# Nanobody design against a DUF1830 protein

The target is a DUF1830 domain-containing protein from Acaryochloris.

Target sequence: MSSASTGVLDRCPDITELPEKVRCCYVNEMQRTQIIRIVNIPHDFLERTVLPGDHLVFETYPDAELEVHTYEMASATLTAKIICDRLAIPTVSETTRMCALYKELNGG

Starting nanobody: QVKLQQSGGGLVQPGGSLRLSCAASESVFFFHSMGWYRQAPGNQRELVATINSRGYTSYADSVKGRFTISRDNAKNTVYLQMNNLEPGDTAVYYCNLKVIDLDDSLYNYWGQGTQVTVSS

Structure prediction before any mutation:
């Protein structure tokens, strides 16, 4: 039960709400390789390597904690924890709709 | 095409303050973050501060507690308040906008740069 119900419409009073994931982006601003991990969501584990200057787009729950482990020499150490909702970006459908509107307004 | 217009900067004595501004020419729908990078002669461009679309801020260790990044969403403008400036803060400061496209590609847009010089 990861999200609150948003309400009930008159014509469809009981809509079962599914957990809502958010689309996130993390950018490795360091000049060292990082490992990004999410381990506080039992059924939604993530572990990825992000090279210097690179980014990772991923979906997860808003309350997931992103651990950032930064390599120094032979080992990586935890350098940050970020609640993933703080890394959220617009959904693909929102982006597509706004992009289409932008092209229409600009004649393209 | 998004354009970034920077303002502020200049010459200041050690211990002084400056405020940098950066305005984006239009709203960006695939927005990830805006921020500031700096480059001194002979050095690589380095991160100073960022703020993303959710208001999450990040700072280089060298400026924590002295610099504050903030954003005015209505004006598509980001600000960098720089306090207790040191000679080591002397650099060209660049505004940056990061955009995530529909295919999850990351694009960077850069401002024209503004010189900040800290010297007596």
């Amino acid at each position: 039960m990861s999200s609150a119900s948003t309400g009930v419409l008159d014509r469809c009073p009981d809509i079962t709400e599914l957990p809502e994931k958010v689309r996130c982006c993390y950018v490795n601003e360091m000049q060292r390789t990082q490992i990004i991990r999410i381990v506080n969501i039992p059924h939604d584990f993530l572990e990825r390597t992000v090279l210097p200057g690179d980014h990772l787009v991923f979906e997860t729950y808003p309350d997931a904690e992103l651990e950032v482990h930064t390599y120094e020499m032979a080992s990586a150490t935890l350098t940050a924890k970020i609640i993933c909702d703080r890394l959220a970006i617009p959904t693909v459908s929102e982006t597509t709709r706004m992009c289409a509107l932008y092209k229409e307004l600009n004649g393209g | 095409q998004v354009k970034l217009q920077q303002s502020g900067g200049g010459l200041v004595q050690p211990g002084g303050s400056l405020r940098l501004s950066c305005a984006a020419s239009e709203s960006v729908f695939f927005f990830h973050s805006m921020g500031w990078y700096r480059q001194a002669p002979g050095n690589q461009r380095e991160l100073v501060a960022t703020i993303n679309s959710r208001g999450y801020t990040s700072y280089a260790d060298s400026v924590k507690g002295r610099f504050t990044i903030s954003r005015d969403n209505a004006k598509n403008t980001v600000y960098l308040q720089m306090n207790n400036l040191e000679p080591g803060d002397t650099a060209v400061y660049y505004c940056n906008l990061k955009v995530i496209d529909l295919d999850d590609s990351l694009y960077n847009y850069w401002g024209q740069g503004t010189q900040v010089t800290v010297s007596s």

All structures and outcomes here are computed predictions of the interface, not measurements.

## The edges of the binding loops

Step 1. What does F30G+S53H+I100V, one change in each of the binder's CDR loops, do?

Result: The modelled interaction holds steady, so the starting design remains the reference, on which changes are made and judged. H53 keeps a hydrogen bond to the target's A88 backbone and adds packing there, while the shorter V100 loses target V57. G30, like F30, makes little contact. Gains and losses may cancel.

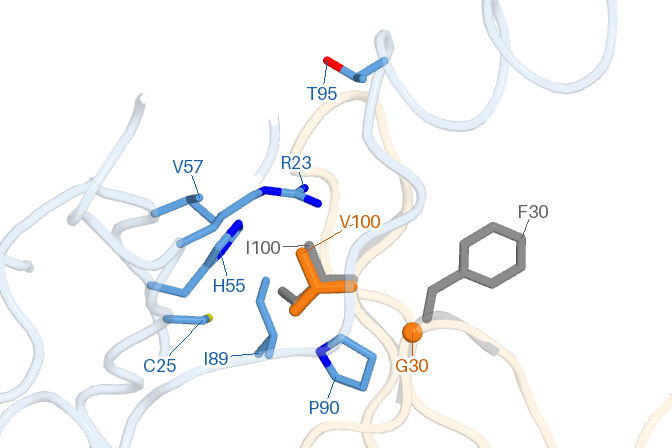
I100V and F30G near target C25, I89 and P90, with old side chains gray, new ones orange and target residues blue. These views use one predicted model apiece and draw its polar contacts as dashes; the text goes by what most predictions agree on, which may be fewer bonds.

Step 2. Does L102Y in CDR3 matter?

Result: Predicted strength is about the same, and the reference stays. Leucine only grazes target V92, and tyrosine only grazes target R97.

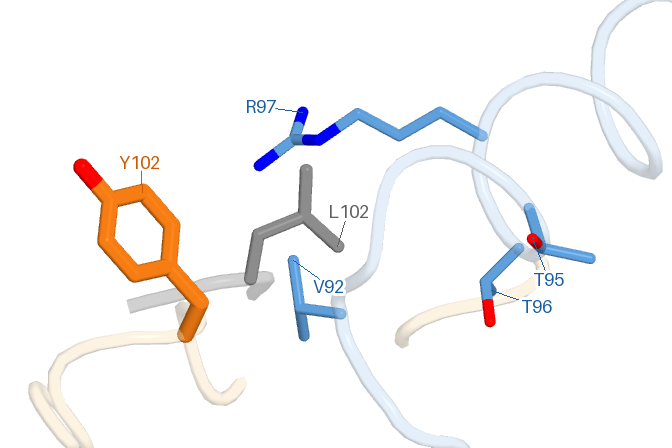
L102Y beside target V92 and R97.

Step 3. What about F29Y in CDR1?

Result: The modelled interaction is essentially unchanged, so F29 stays. Both rings merely brush target P90, and the added hydroxyl finds no steady partner.

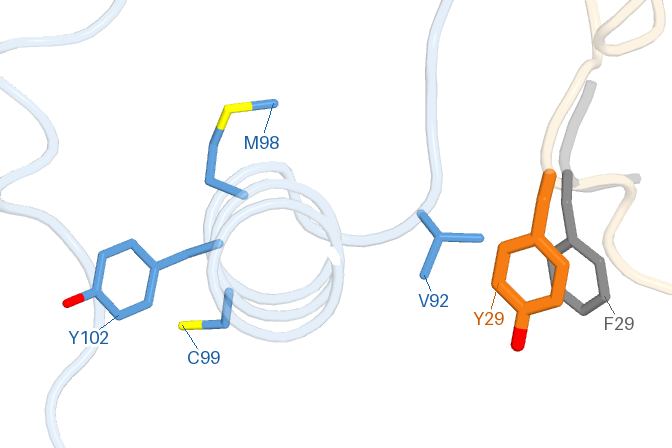
F29Y near target V92, M98, C99 and Y102.

## CDR2, CDR3 and their neighbors

Step 4. What follows from Y56G in CDR2?

Result: The modelled interaction gets weaker, and the change is dropped. Tyrosine lies against target I82 and R86, whereas glycine has no side chain to cover them. A new backbone hydrogen bond from binder T57 apparently cannot compensate.

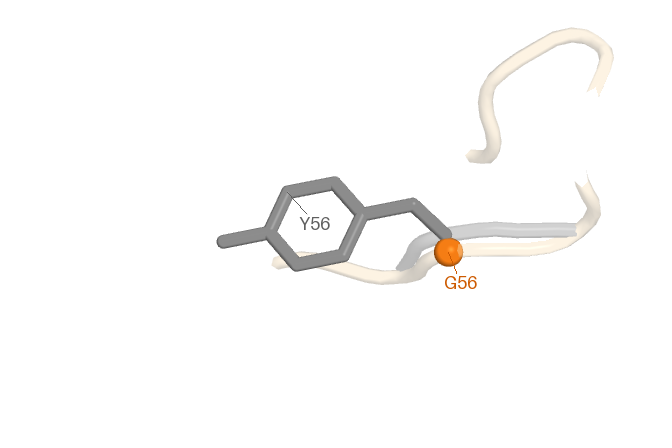
Y56G, with the old binder laid onto the new pose.

Step 5. How does CDR3 respond to I100L+D101G+S105G+L106Y?

Result: The modelled interaction weakens, and the reference stands. Y106 spreads across target C25, V27 and H55, but L100 loses target C25 and the binder shifts. Two glycines may also loosen the loop, though no single cause is isolated.

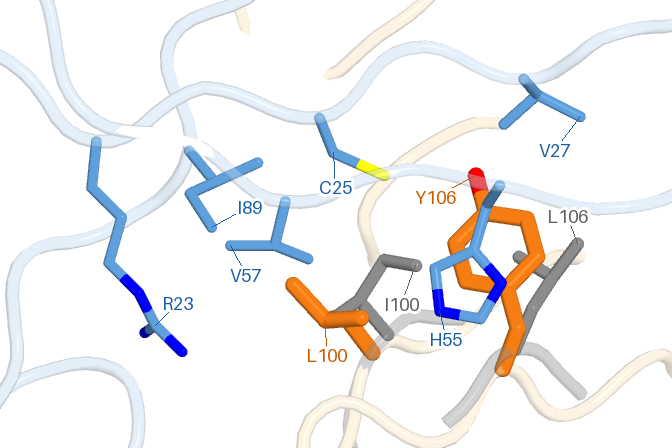
I100L and L106Y near target C25, V27, H55 and V57.

Step 6. What does F29I+N52I+I100V+D101R do across the three loops?

Result: Predicted strength stays level, and nothing is carried forward. I52 trades a hydrogen bond to the target's R86 backbone for packing, and V100 loses target V57. In the shifted pose, binder L106 gains contacts with target V27 and H55, perhaps offsetting these losses.

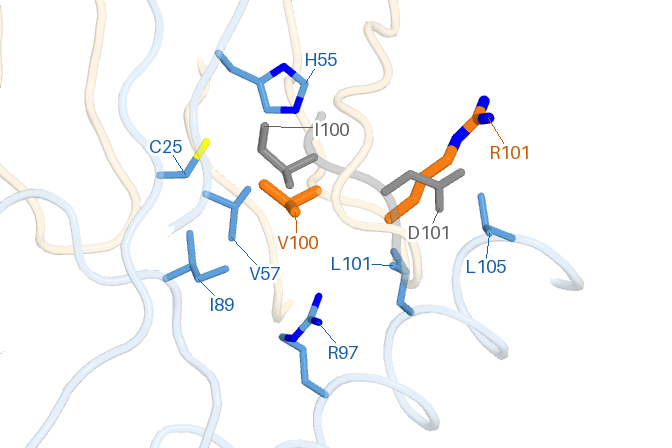
I100V and D101R with target C25, V57, I89 and R97.

Step 7. How does F31D+R54H+K98V+D104I fare?

Result: The modelled interaction gets far weaker, and the set is discarded. It removes three salt bridges: binder R54 to target D85, binder K98 to target E29, and binder D104 to target R23. That is a plausible cause, but the variant cannot be placed reliably, so its contacts are unknown.

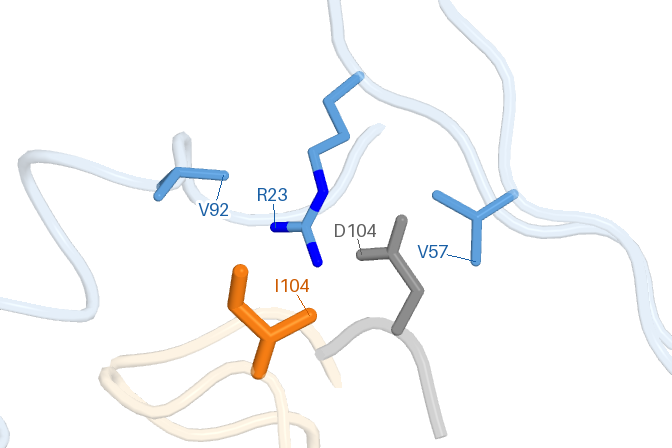
D104I laid onto the earlier pose, near target R23, V57 and V92.

## CDR1 and the adjoining loops

Step 8. What comes of F29T+F30N+S33G+K98R, in CDR1 and CDR3?

Result: A weaker modelled interaction leaves the reference in place. R98 preserves the salt bridge to target E29 but lacks lysine's packing against target V27, and T29 and N30 touch only lightly. Charge alone may not suffice at 98, although the CDR1 changes could also be responsible.

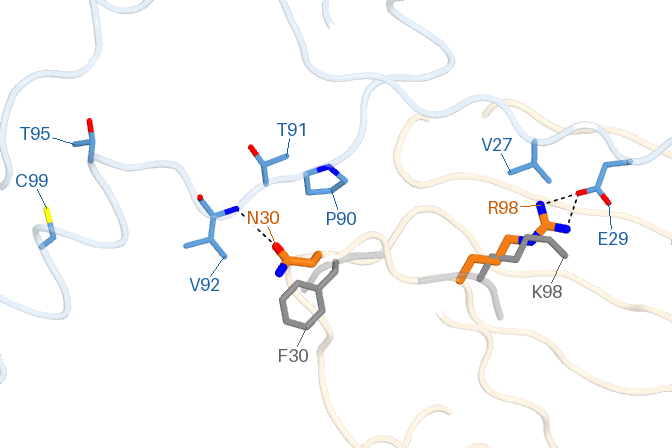
K98R and F30N with target V27, E29, P90 and V92.

Step 9. And F30Y+F31M+N52P+S105W, spanning all three loops?

Result: The modelled interaction gets weaker, so none is kept. Proline cannot donate the hydrogen bond that N52 gives the target's R86 backbone, which may contribute. Y30, M31 and W105 add no firm contact in return.

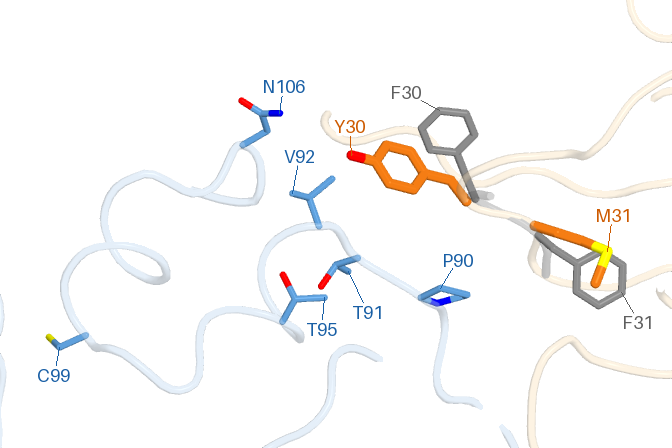
F30Y and F31M near target P90, V92 and T95.

Step 10. What does H32F in CDR1 do alone?

Result: The modelled interaction gets stronger, making this the new reference. Histidine rests on target C25 and V27, while phenylalanine reaches target C25, L87 and I89. This nonpolar patch probably suits a side chain without polar nitrogens. Binder Y56 also gains a hydrogen bond to target D85.

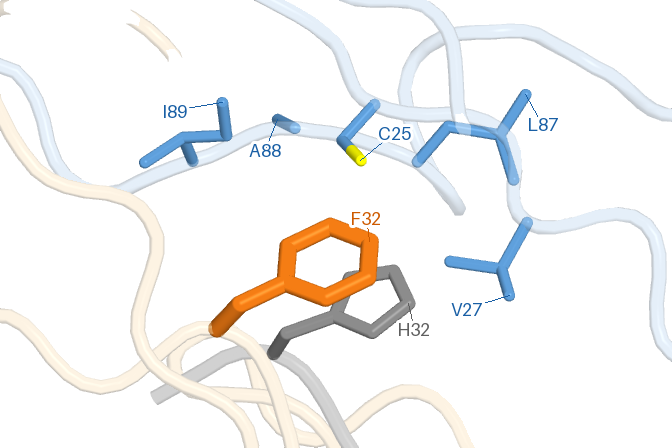
H32F among target C25, V27, L87 and I89.

## Around the target's P90 loop and strands

Step 11. What happens with F32V+N52T+S53F+R54F, in CDR1 and CDR2?

Result: This set strengthens the modelled interaction and becomes the reference. F53 settles against target P90 and M98, where serine made little contact. F54 exchanges arginine's salt bridges with target D85 and E94 for packing along target A88, I89 and P90. V32 still meets target C25 and I89, while T52 only skims target R86. Aromatic rings often pack well on proline, a likely explanation, though the credit belongs to the set.

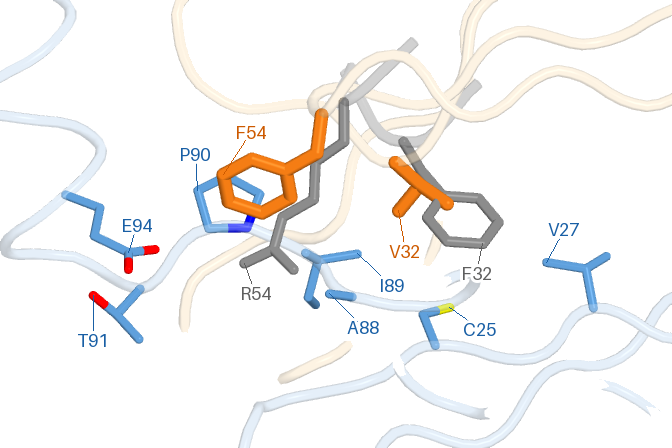
R54F and F32V with target C25, A88, I89 and P90.

Step 12. How does F31G+D104F+L106F, in CDR1 and CDR3, compare?

Result: The modelled interaction is far weaker, and the reference is retained. D104 has a salt bridge to target R23, a backbone hydrogen bond to target H55 and packing against target V57. F104 merely leans on that arginine, and the pose moves. F106 keeps leucine's partners, so the lost acid is a likelier cause, though G31 may contribute.

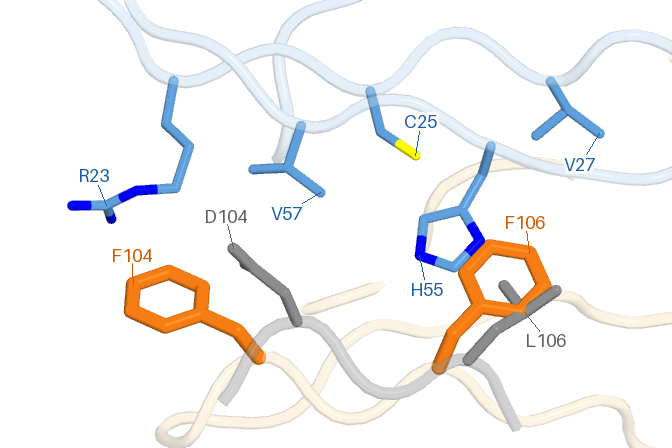
D104F and L106F near target R23, V27 and H55, with the old binder laid onto the new pose.

Step 13. What does S27T+S58N+I100V, one change per loop, do?

Result: The modelled interaction grows stronger, and this becomes the reference. As the binder shifts, position 27 moves from target Y102 to C99, and position 100 from target C25 to I89. N58 just brushes target E29. Binder F29 and F31 now pack against target V92 and P90 respectively, and T52 hydrogen-bonds to the target's R86 backbone. The gain may come from this overall fit, since I100V also appears in two neutral sets.

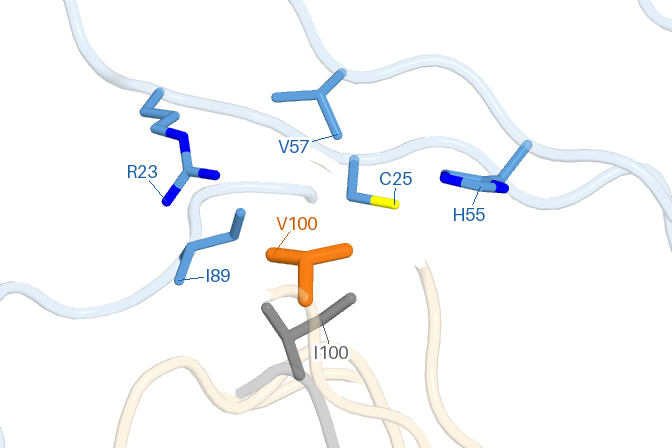
I100V near target C25, V57 and I89.

Step 14. What is the effect of F54R+K98A+S105P, in CDR2 and CDR3?

Result: The modelled interaction weakens sharply, and the set is dropped. R54 regains its salt bridge to target D85 but gives up packing on target R86 and P90. A98 is too short to reach target V27 and cannot pair with target E29. The pose shifts, and either loss, or a proline constraining CDR3, could matter.

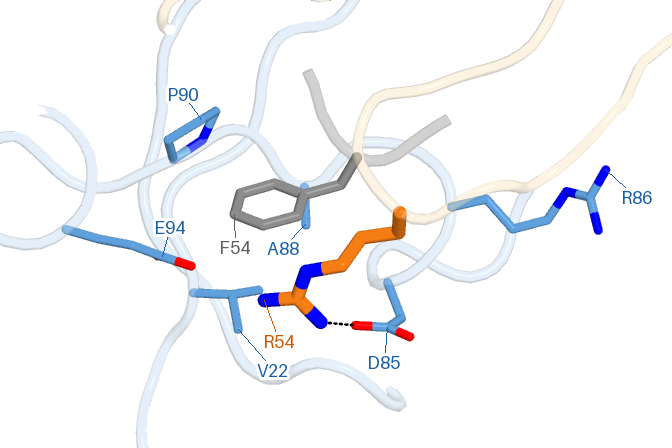
F54R beside target D85, R86, A88 and P90.

Step 15. What about F30E+F53Y+G55K, in CDR1 and CDR2?

Result: The modelled interaction gets weaker, so the reference holds. E30 gains a hydrogen bond to the target's V92 backbone, and Y53 stays on target P90. However, K55 lacks glycine's backbone hydrogen bond to target R86, and binder F29 leaves target V92 and T95. These losses seem to outweigh the gain.

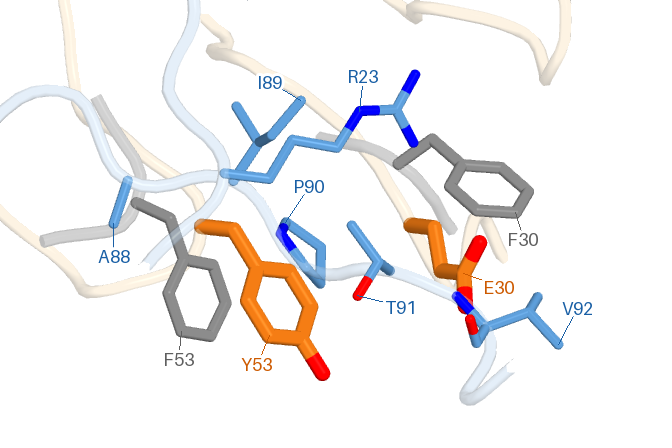
F30E and F53Y near target I89, P90 and V92.

Step 16. What does F31T in CDR1 do alone?

Result: It weakens the modelled interaction, and F31 stays. Phenylalanine packs against target P90, which the smaller threonine scarcely reaches. The binder shifts and loses contacts through its F29, L47 and T52, suggesting that the ring helps position it.

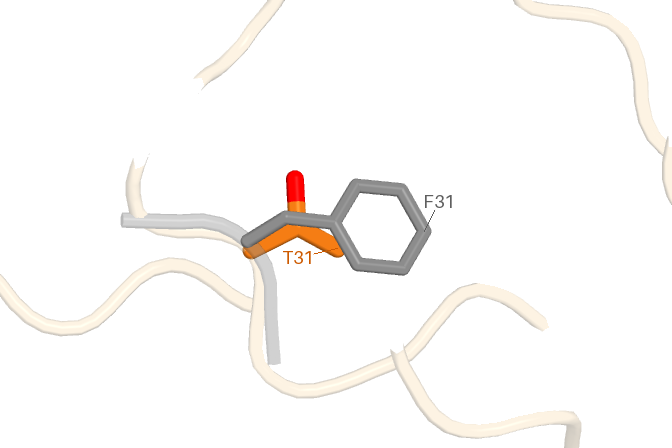
F31T, with the old binder laid onto the new pose.

Step 17. And F53S in CDR2?

Result: The modelled interaction becomes far weaker, so F53 stays. Serine still contacts target P90, so the local contacts do not explain the size of the drop. The pose moves and binder F29 and F31 lose their packing, so the ring may support CDR1's placement.

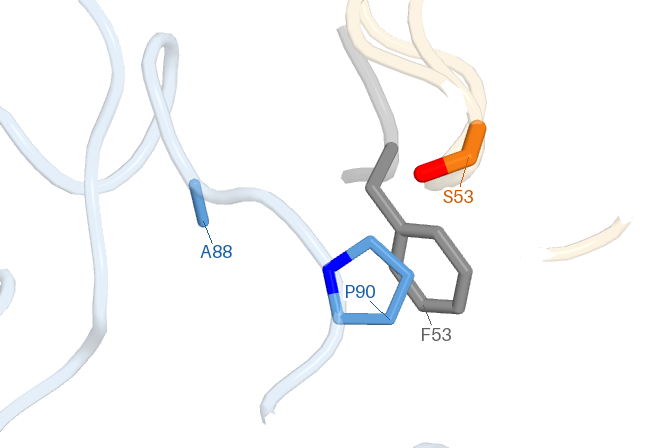
F53S beside target A88 and P90.

## The whole interface

The best design is the reference from step 13, carrying S27T+H32V+N52T+S53F+R54F+S58N+I100V. Its modelled interaction is far stronger than the starting design's, and its interface is predicted with confidence.

Final sequence: QVKLQQSGGGLVQPGGSLRLSCAASETVFFFVSMGWYRQAPGNQRELVATITFFGYTNYADSVKGRFTISRDNAKNTVYLQMNNLEPGDTAVYYCNLKVVDLDDSLYNYWGQGTQVTVSS

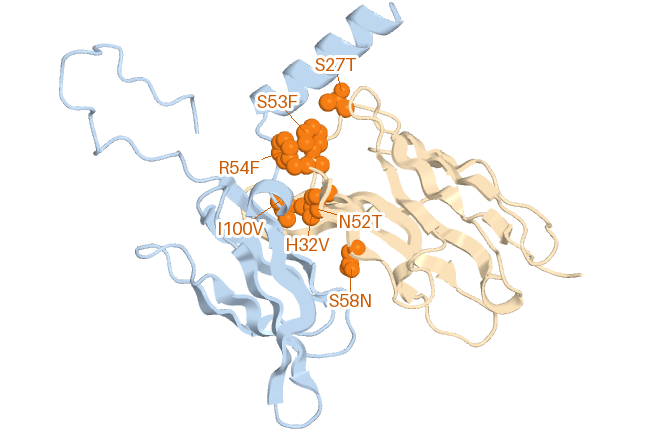
The final complex, with the target pale blue, the binder pale orange and side chains that differ from the start as orange spheres.

The predictions favor aromatic binder residues at 31, 53 and 54 around target P90, and at 56 against target I82 and R86. They also favor a nonpolar residue at binder position 32, facing target C25. Single changes support 31, 32, 53 and 56, while the case for 54 rests on combinations.

Combined changes also point to keeping two charge pairs, binder K98 with target E29 and binder D104 with target R23, along with binder G55 beside target R86. The predictions disfavor replacing the rings at 31, 53 or 56 with small side chains, removing those charges and, less certainly, adding prolines or several glycines to the loops.